# Reshaping a minibinder against a Stappia DUF6916 protein

Our target was a DUF6916 domain-containing protein from Stappia.

Target sequence: MNDWPALEILTMEDFETRRHRKLHLAAGGETMPLEITEITKMGQSQRNGGAFSVVFRGPSEPVVDQGVHCLEFEGMKPLEIFLVPVGEDDGGRLYEAVFG

Starting binder sequence: NREKEIKKLKRILKDRAESFIEILEELGAASGIDPEDVEKLPEEMEEFLDELLDEIDKDEEKVDPKESLREFRVEQGIIYEKLRALR

The two are predicted to dock like this:
Amino acid sequence: MNDWPALEILTMEDFETRRHRKLHLAAGGETMPLEITEITKMGQSQRNGGAFSVVFRGPSEPVVDQGVHCLEFEGMKPLEIFLVPVGEDDGGRLYEAVFG
Amino acid sequence: NREKEIKKLKRILKDRAESFIEILEELGAASGIDPEDVEKLPEEMEEFLDELLDEIDKDEEKVDPKESLREFRVEQGIIYEKLRALR
């Protein structure tokens, strides 16, 4: 299992290269599948490559409230990130993580 | 009704700020971080919320609720990263 660098070191590339891997959200003893739908540059910051956000799609139910949750990419150790529900589309519920 | 739309936006922001501050405090305590260092982060969130609410009040007709919510999420992300750096 590969580990993640510190959150402040992550870049868009870390997510773009894993865009098609199996991904689950672990919350409160439950797991649900997620998929990355968008990776968006958000401007300059102290982060190498600039600030960015990642949008994930999960099932329409249950709705996960904003909070610190674990992302489980296949082959990677869990990544603790802050996620916020931001709506839904035809494929399910959308959540955003912002890397400032 | 614009007035109702703005009232709803403010309620959402305040509720998300309150919930987020609780998350910061719980995670800080669970991680063994010095309470004095953790305290600065809720204060930062409250200051940002106050500034954002003031901006909303200055020109309610021009407010874009989706953009206000996104600006708030950006600040949440920044503050969460600061908490993680203290661990």

Nothing here was measured in an experiment; structures and outcomes alike were computed predictions.

## Binder position 70 and target Glu96

We began with Arg70Asp/Glu75Gln, which was predicted to be strongly unfavorable for binding. Arg70, on the binder's third helix, had rested against target Met42 and formed a salt bridge with target Glu96. Aspartate kept the methionine contact but lost the bridge, while position 75 had no steady partner before or after. An acid facing another acid seemed the likely trouble, though the swaps were not separated.

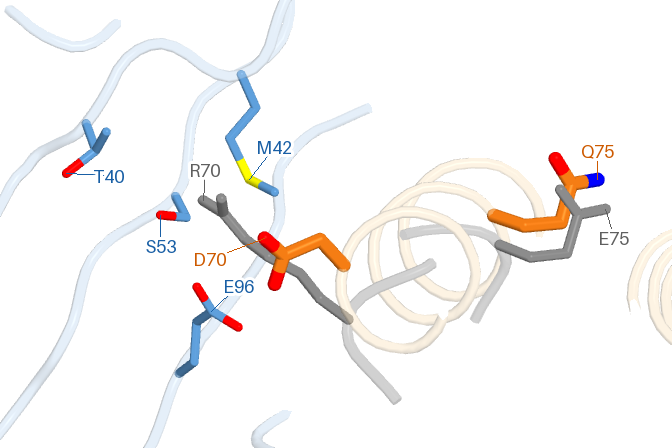
Arg70Asp/Glu75Gln near target Met42 and Glu96, with old side chains gray, new ones orange and target residues blue. Here and below, any dashes link polar atoms that lie close in one sampled model; some don't hold up in repeat predictions, and the text doesn't count them.

With Arg70Asp/Arg84Met, the prediction was that binding would be compromised. Again the bridge to target Glu96 disappeared. Farther along the helix, Met84 stayed against target Leu7 but gave up arginine's hydrogen bond to the backbone of target Glu80. The starting design remained our parent sequence.

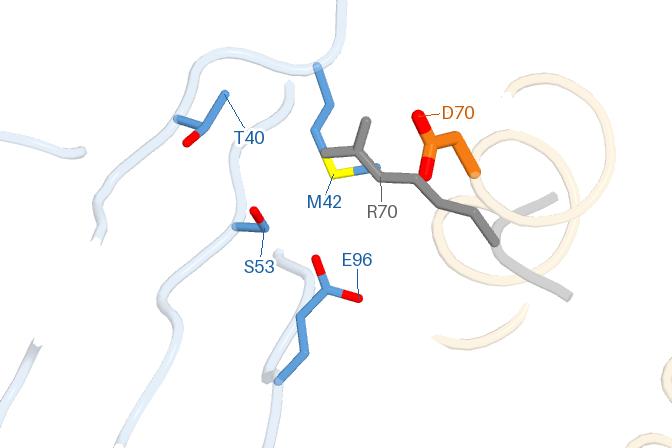
Arg70Asp beside target Thr40, Met42, Ser53 and Glu96.

## Around target Leu7 and Phe82

The Phe20Met/Tyr80Arg mutant was expected to lose a great deal of affinity. Phe20, on the first helix, had touched target Phe82. Tyr80, on the third, had nestled among target Leu7, Val68, Ile81 and Phe82 while hydrogen bonding to the backbone of target Glu80. The mutant could not be placed reliably, perhaps because this greasy patch had lost its aromatic partners.

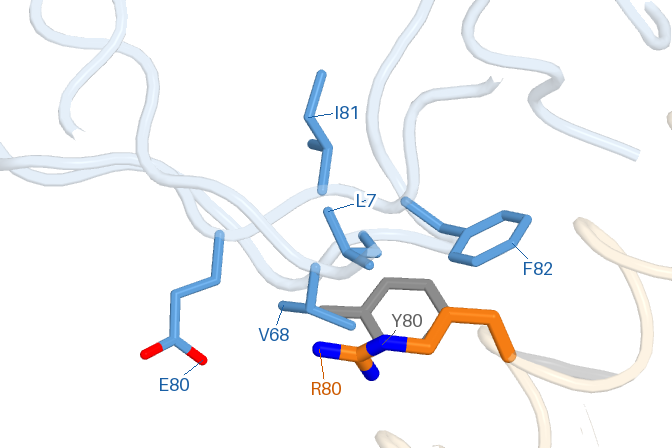
Tyr80Arg, laid onto the parent's pose, among target Leu7, Val68, Ile81 and Phe82.

Against the parent sequence, Ile23Met/Glu81Arg was computed to be far worse. On the first helix, Met23 settled against target Val68 and Phe82, which isoleucine had only grazed. Glu81 had paired with target Arg47; arginine kept the hydrogen bond to the backbone of target Gly100 but brought like charges together. That repulsion plausibly outweighed any extra packing.

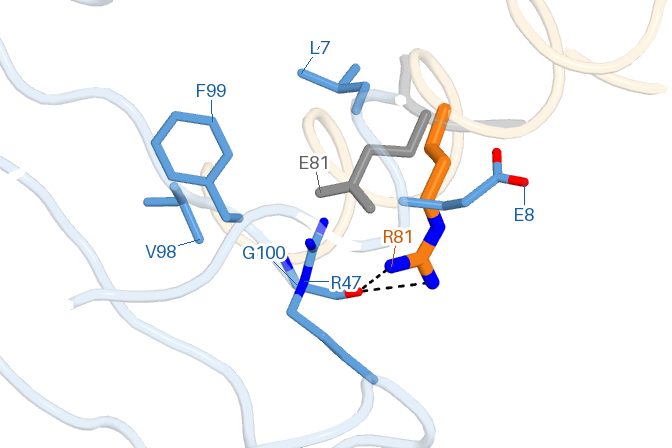
Glu81Arg with target Leu7, Glu8, Arg47 and Gly100.

Ser19Lys/Arg84Met was predicted to be favorable for binding. On the first helix, Ser19 had hydrogen bonded to target Gln66, which lysine merely brushed. Met84 again lost the backbone bond to target Glu80 and stayed against target Leu7, while binder Val74 gained contact with target Met42. An uncharged, oily side chain may have suited the leucine, but the contacts did not clearly explain the gain. Both swaps entered the parent sequence.

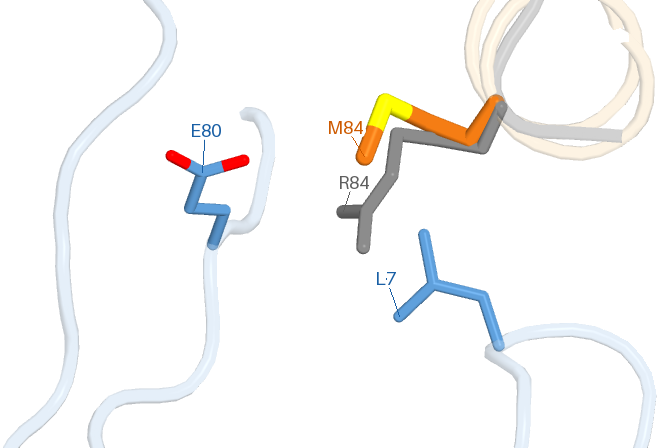
Arg84Met beside target Leu7 and Glu80.

## The third helix and its neighbors

Were Arg73Ala/Val74Thr introduced, the prediction ran, binding would suffer. Arg73 had bridged to target Glu96 and lain across target Val84 and Val86; alanine reached only target Val84. The more polar Thr74 kept target Met42 but let go of target Val98. Binder Tyr80 also lost its hydrogen bond, suggesting that the disturbance spread along the helix.

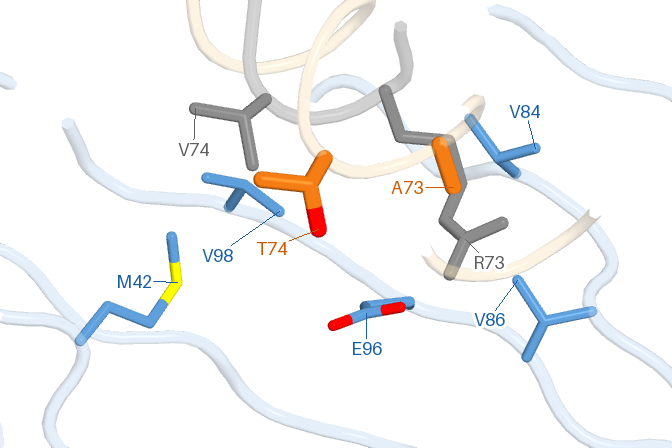
Arg73Ala/Val74Thr facing target Met42, Val84, Val86, Glu96 and Val98.

The Tyr80Leu/Glu81Gln mutant was expected to lose affinity sharply, and no trustworthy bound arrangement emerged. Leucine was hydrophobic but lacked the ring and hydroxyl that tyrosine had offered the patch around target Phe82. Glutamine lacked the charge that had paired with target Arg47. Either loss could have mattered.

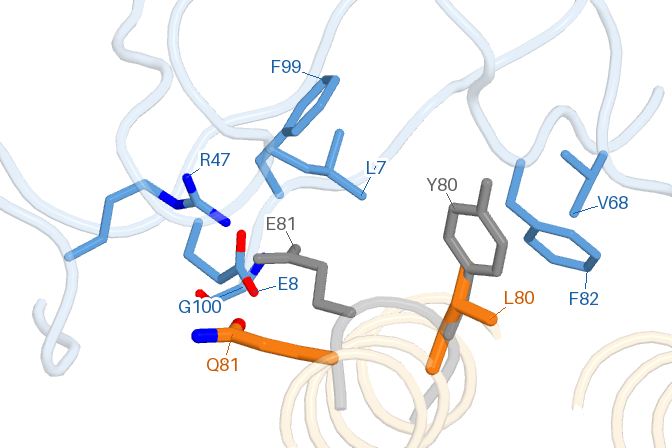
Tyr80Leu/Glu81Gln near target Leu7, Arg47, Val68 and Phe82.

Arg16Pro/Met84Ile came out about equal to the parent sequence in predicted binding. Position 16, on the first helix, bonded to target Gln66 through its backbone, and proline preserved that link. Isoleucine took methionine's place against target Leu7. Elsewhere, binder Arg70 lost its salt bridge but gained a bond to the backbone of target Met42, so the changes may have balanced. Neither swap was kept.

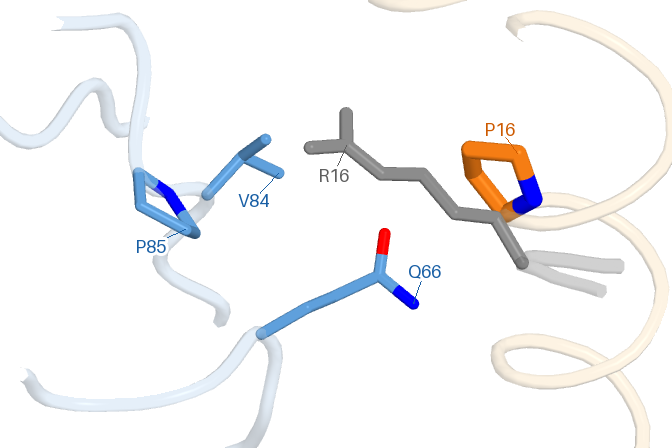
Arg16Pro alongside target Gln66, Val84 and Pro85.

Arg73Lys/Glu81Pro was modelled as favorable for binding. Lys73 preserved the bridge to target Glu96, and its packing shifted from target Val84 and Val86 toward target Met42 and Val98. Pro81 gave up the links to target Arg47 and Gly100 and leaned on target Leu7 and Glu8. Binder Ile23 also closed in on target Gln66 and Phe82. Proline usually strains a helix, but a snugger overall fit may have paid for that. We carried both swaps forward.

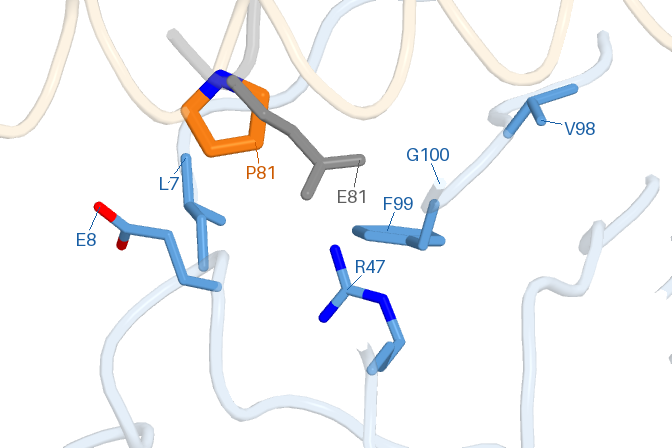
Glu81Pro among target Leu7, Glu8, Arg47 and Gly100.

## The first helix and target Glu80

With Glu26Lys/Leu27Lys, the expectation was that binding would improve. Leu27 had touched target Val68. Lysine kept that contact and added a salt bridge to target Glu80, a reminder that it has a greasy stem as well as a charged tip. Position 26 had no lasting contact either way, although its charge reversal might have helped near an acidic surface. This mutant became the parent sequence.

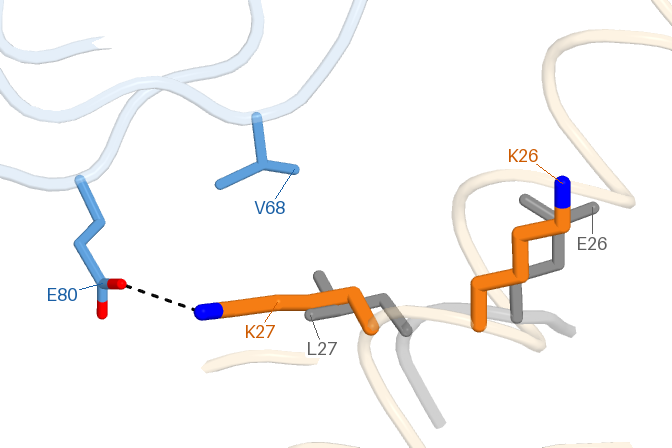
Glu26Lys/Leu27Lys with target Val68 and Glu80.

## From target Glu96 to the hydrophobic patch

The Glu3Arg/Lys73Ala mutant was predicted to lose much of its affinity and had no dependable placement. Glu3, early in the first helix, had made no steady contact, whereas Lys73 had engaged target Met42, Glu96 and Val98. Suspicion therefore fell on Ala73, too short to reach as far and unable to form a salt bridge.

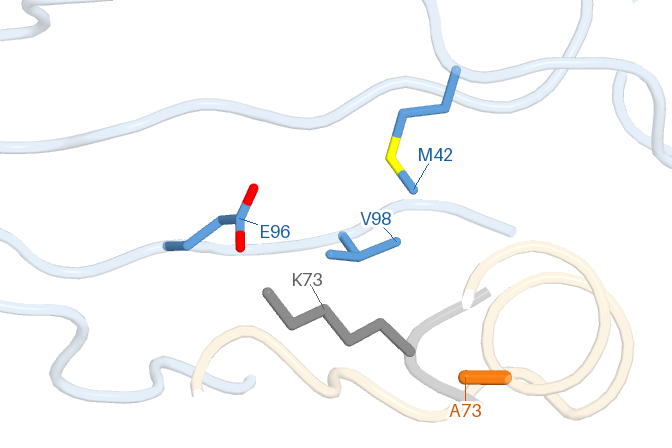
Lys73Ala opposite target Met42, Glu96 and Val98.

Compared with the parent sequence, Gly77His/Tyr80His was computed to be far worse, with its position on the target uncertain. Gly77 had brought the third helix close enough for a backbone-to-backbone hydrogen bond with target Gly100, and a bulky ring may not have fitted there. His80, smaller and more polar than tyrosine, may also have covered the hydrophobic patch poorly.

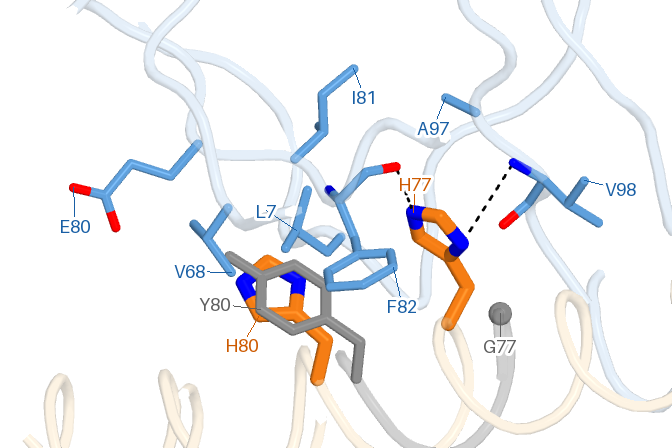
Gly77His/Tyr80His near target Leu7, Val68, Phe82 and Val98.

Lys27Phe/Tyr80Arg was predicted to be highly unfavorable. Phe27 still touched target Val68 but could not bridge to target Glu80. Of tyrosine's partners, Arg80 retained only target Phe82. Binder Met84 picked up target Val68 and Ile81, apparently without making up the difference.

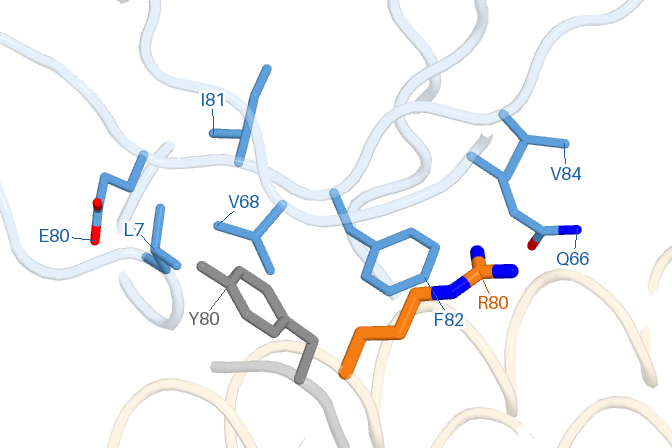
Tyr80Arg among target Leu7, Val68, Glu80, Ile81 and Phe82.

## Binder positions 70, 76 and 81

If Arg70Val/Pro81Phe were made, the calculation said, binding would be badly compromised. Arg70 had lain against target Met42 and hydrogen bonded to its backbone, a bond that valine's side chain could not supply. Phenylalanine may have crowded target Leu7 and Glu8, where proline had sat. Without a credible bound structure, both explanations remained guesses.

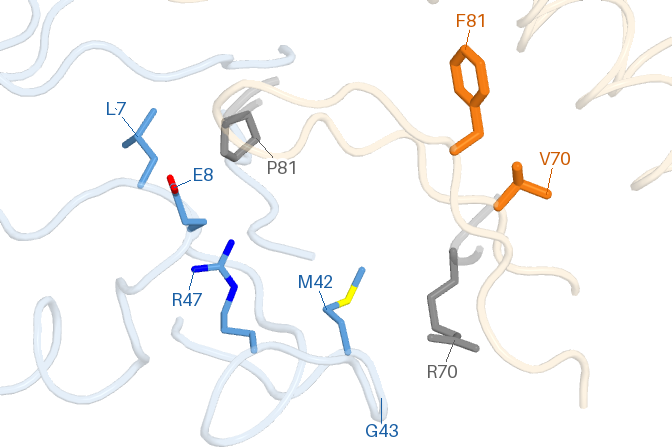
Arg70Val/Pro81Phe, laid onto the parent's pose, with target Leu7, Glu8 and Met42.

The Gln76Arg/Pro81Thr mutant was expected to keep roughly the parent's affinity. Arg76 lay against target Phe82 as glutamine had, and compact Thr81 retained target Leu7 and Glu8. Binder Val74 and Gly77 lost their contacts with target Gly100, at no evident net cost. The parent sequence stayed unchanged.

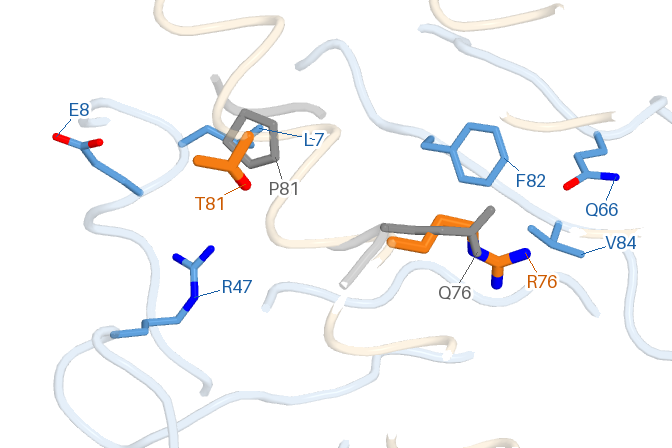
Gln76Arg/Pro81Thr beside target Leu7, Glu8, Gln66 and Phe82.

Set against the parent sequence, Arg70Lys/Gln76His was far worse in predicted binding and could not be positioned with confidence. Lysine conserved the charge but may have missed arginine's hydrogen bond to the backbone of target Met42. Histidine may have fitted against target Phe82 less easily than flexible glutamine or arginine. We could not tell which mattered, and neither swap was kept.

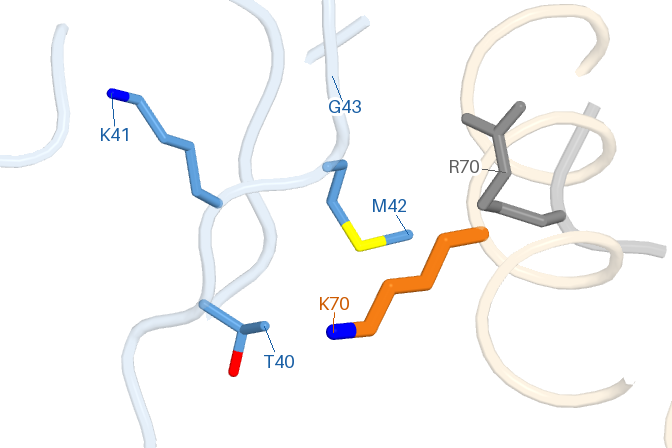
Arg70Lys next to target Thr40, Lys41, Met42 and Gly43.

## What this target wanted

The best design carried Ser19Lys/Glu26Lys/Leu27Lys/Arg73Lys/Glu81Pro/Arg84Met. It was predicted to bind far better than the start, through a confidently modelled interface.

Final binder sequence: NREKEIKKLKRILKDRAEKFIEILEKKGAASGIDPEDVEKLPEEMEEFLDELLDEIDKDEEKVDPKESLREFKVEQGIIYPKLMALR

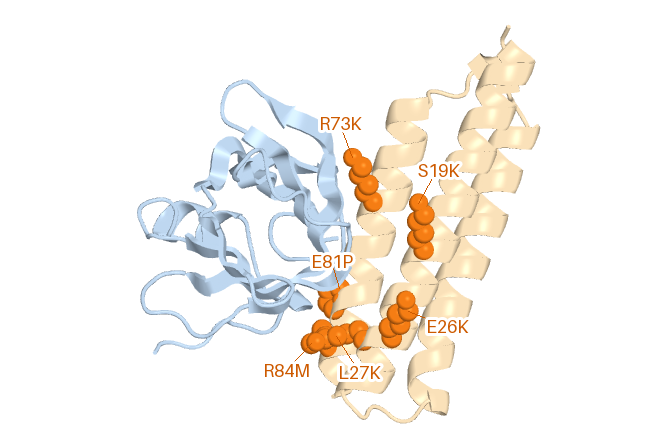
The whole final complex, with the target pale blue, the binder pale orange and side chains that differ from the start as orange spheres.

So what did the predictions favor? Because swaps came in pairs, the lessons for single positions were inferences. At the center, they favored Tyr80 against target Leu7, Val68, Ile81 and Phe82, supported by binder Phe20 and Ile23. Around it they favored long, positive side chains that could also pack: Lys27 toward target Glu80, lysine or arginine at 73 toward target Glu96, and Arg70 along target Met42.

The preferred designs also kept hydrophobic Val74, tiny Gly77 and a flexible glutamine or arginine at 76. Beside target Leu7, they had a compact proline or threonine at 81 and an oily methionine or isoleucine at 84. The predictions argued against replacing Tyr80, putting an acid at 70, trimming 73 to alanine, or placing bulky side chains at 77 or 81, especially a positive one near target Arg47.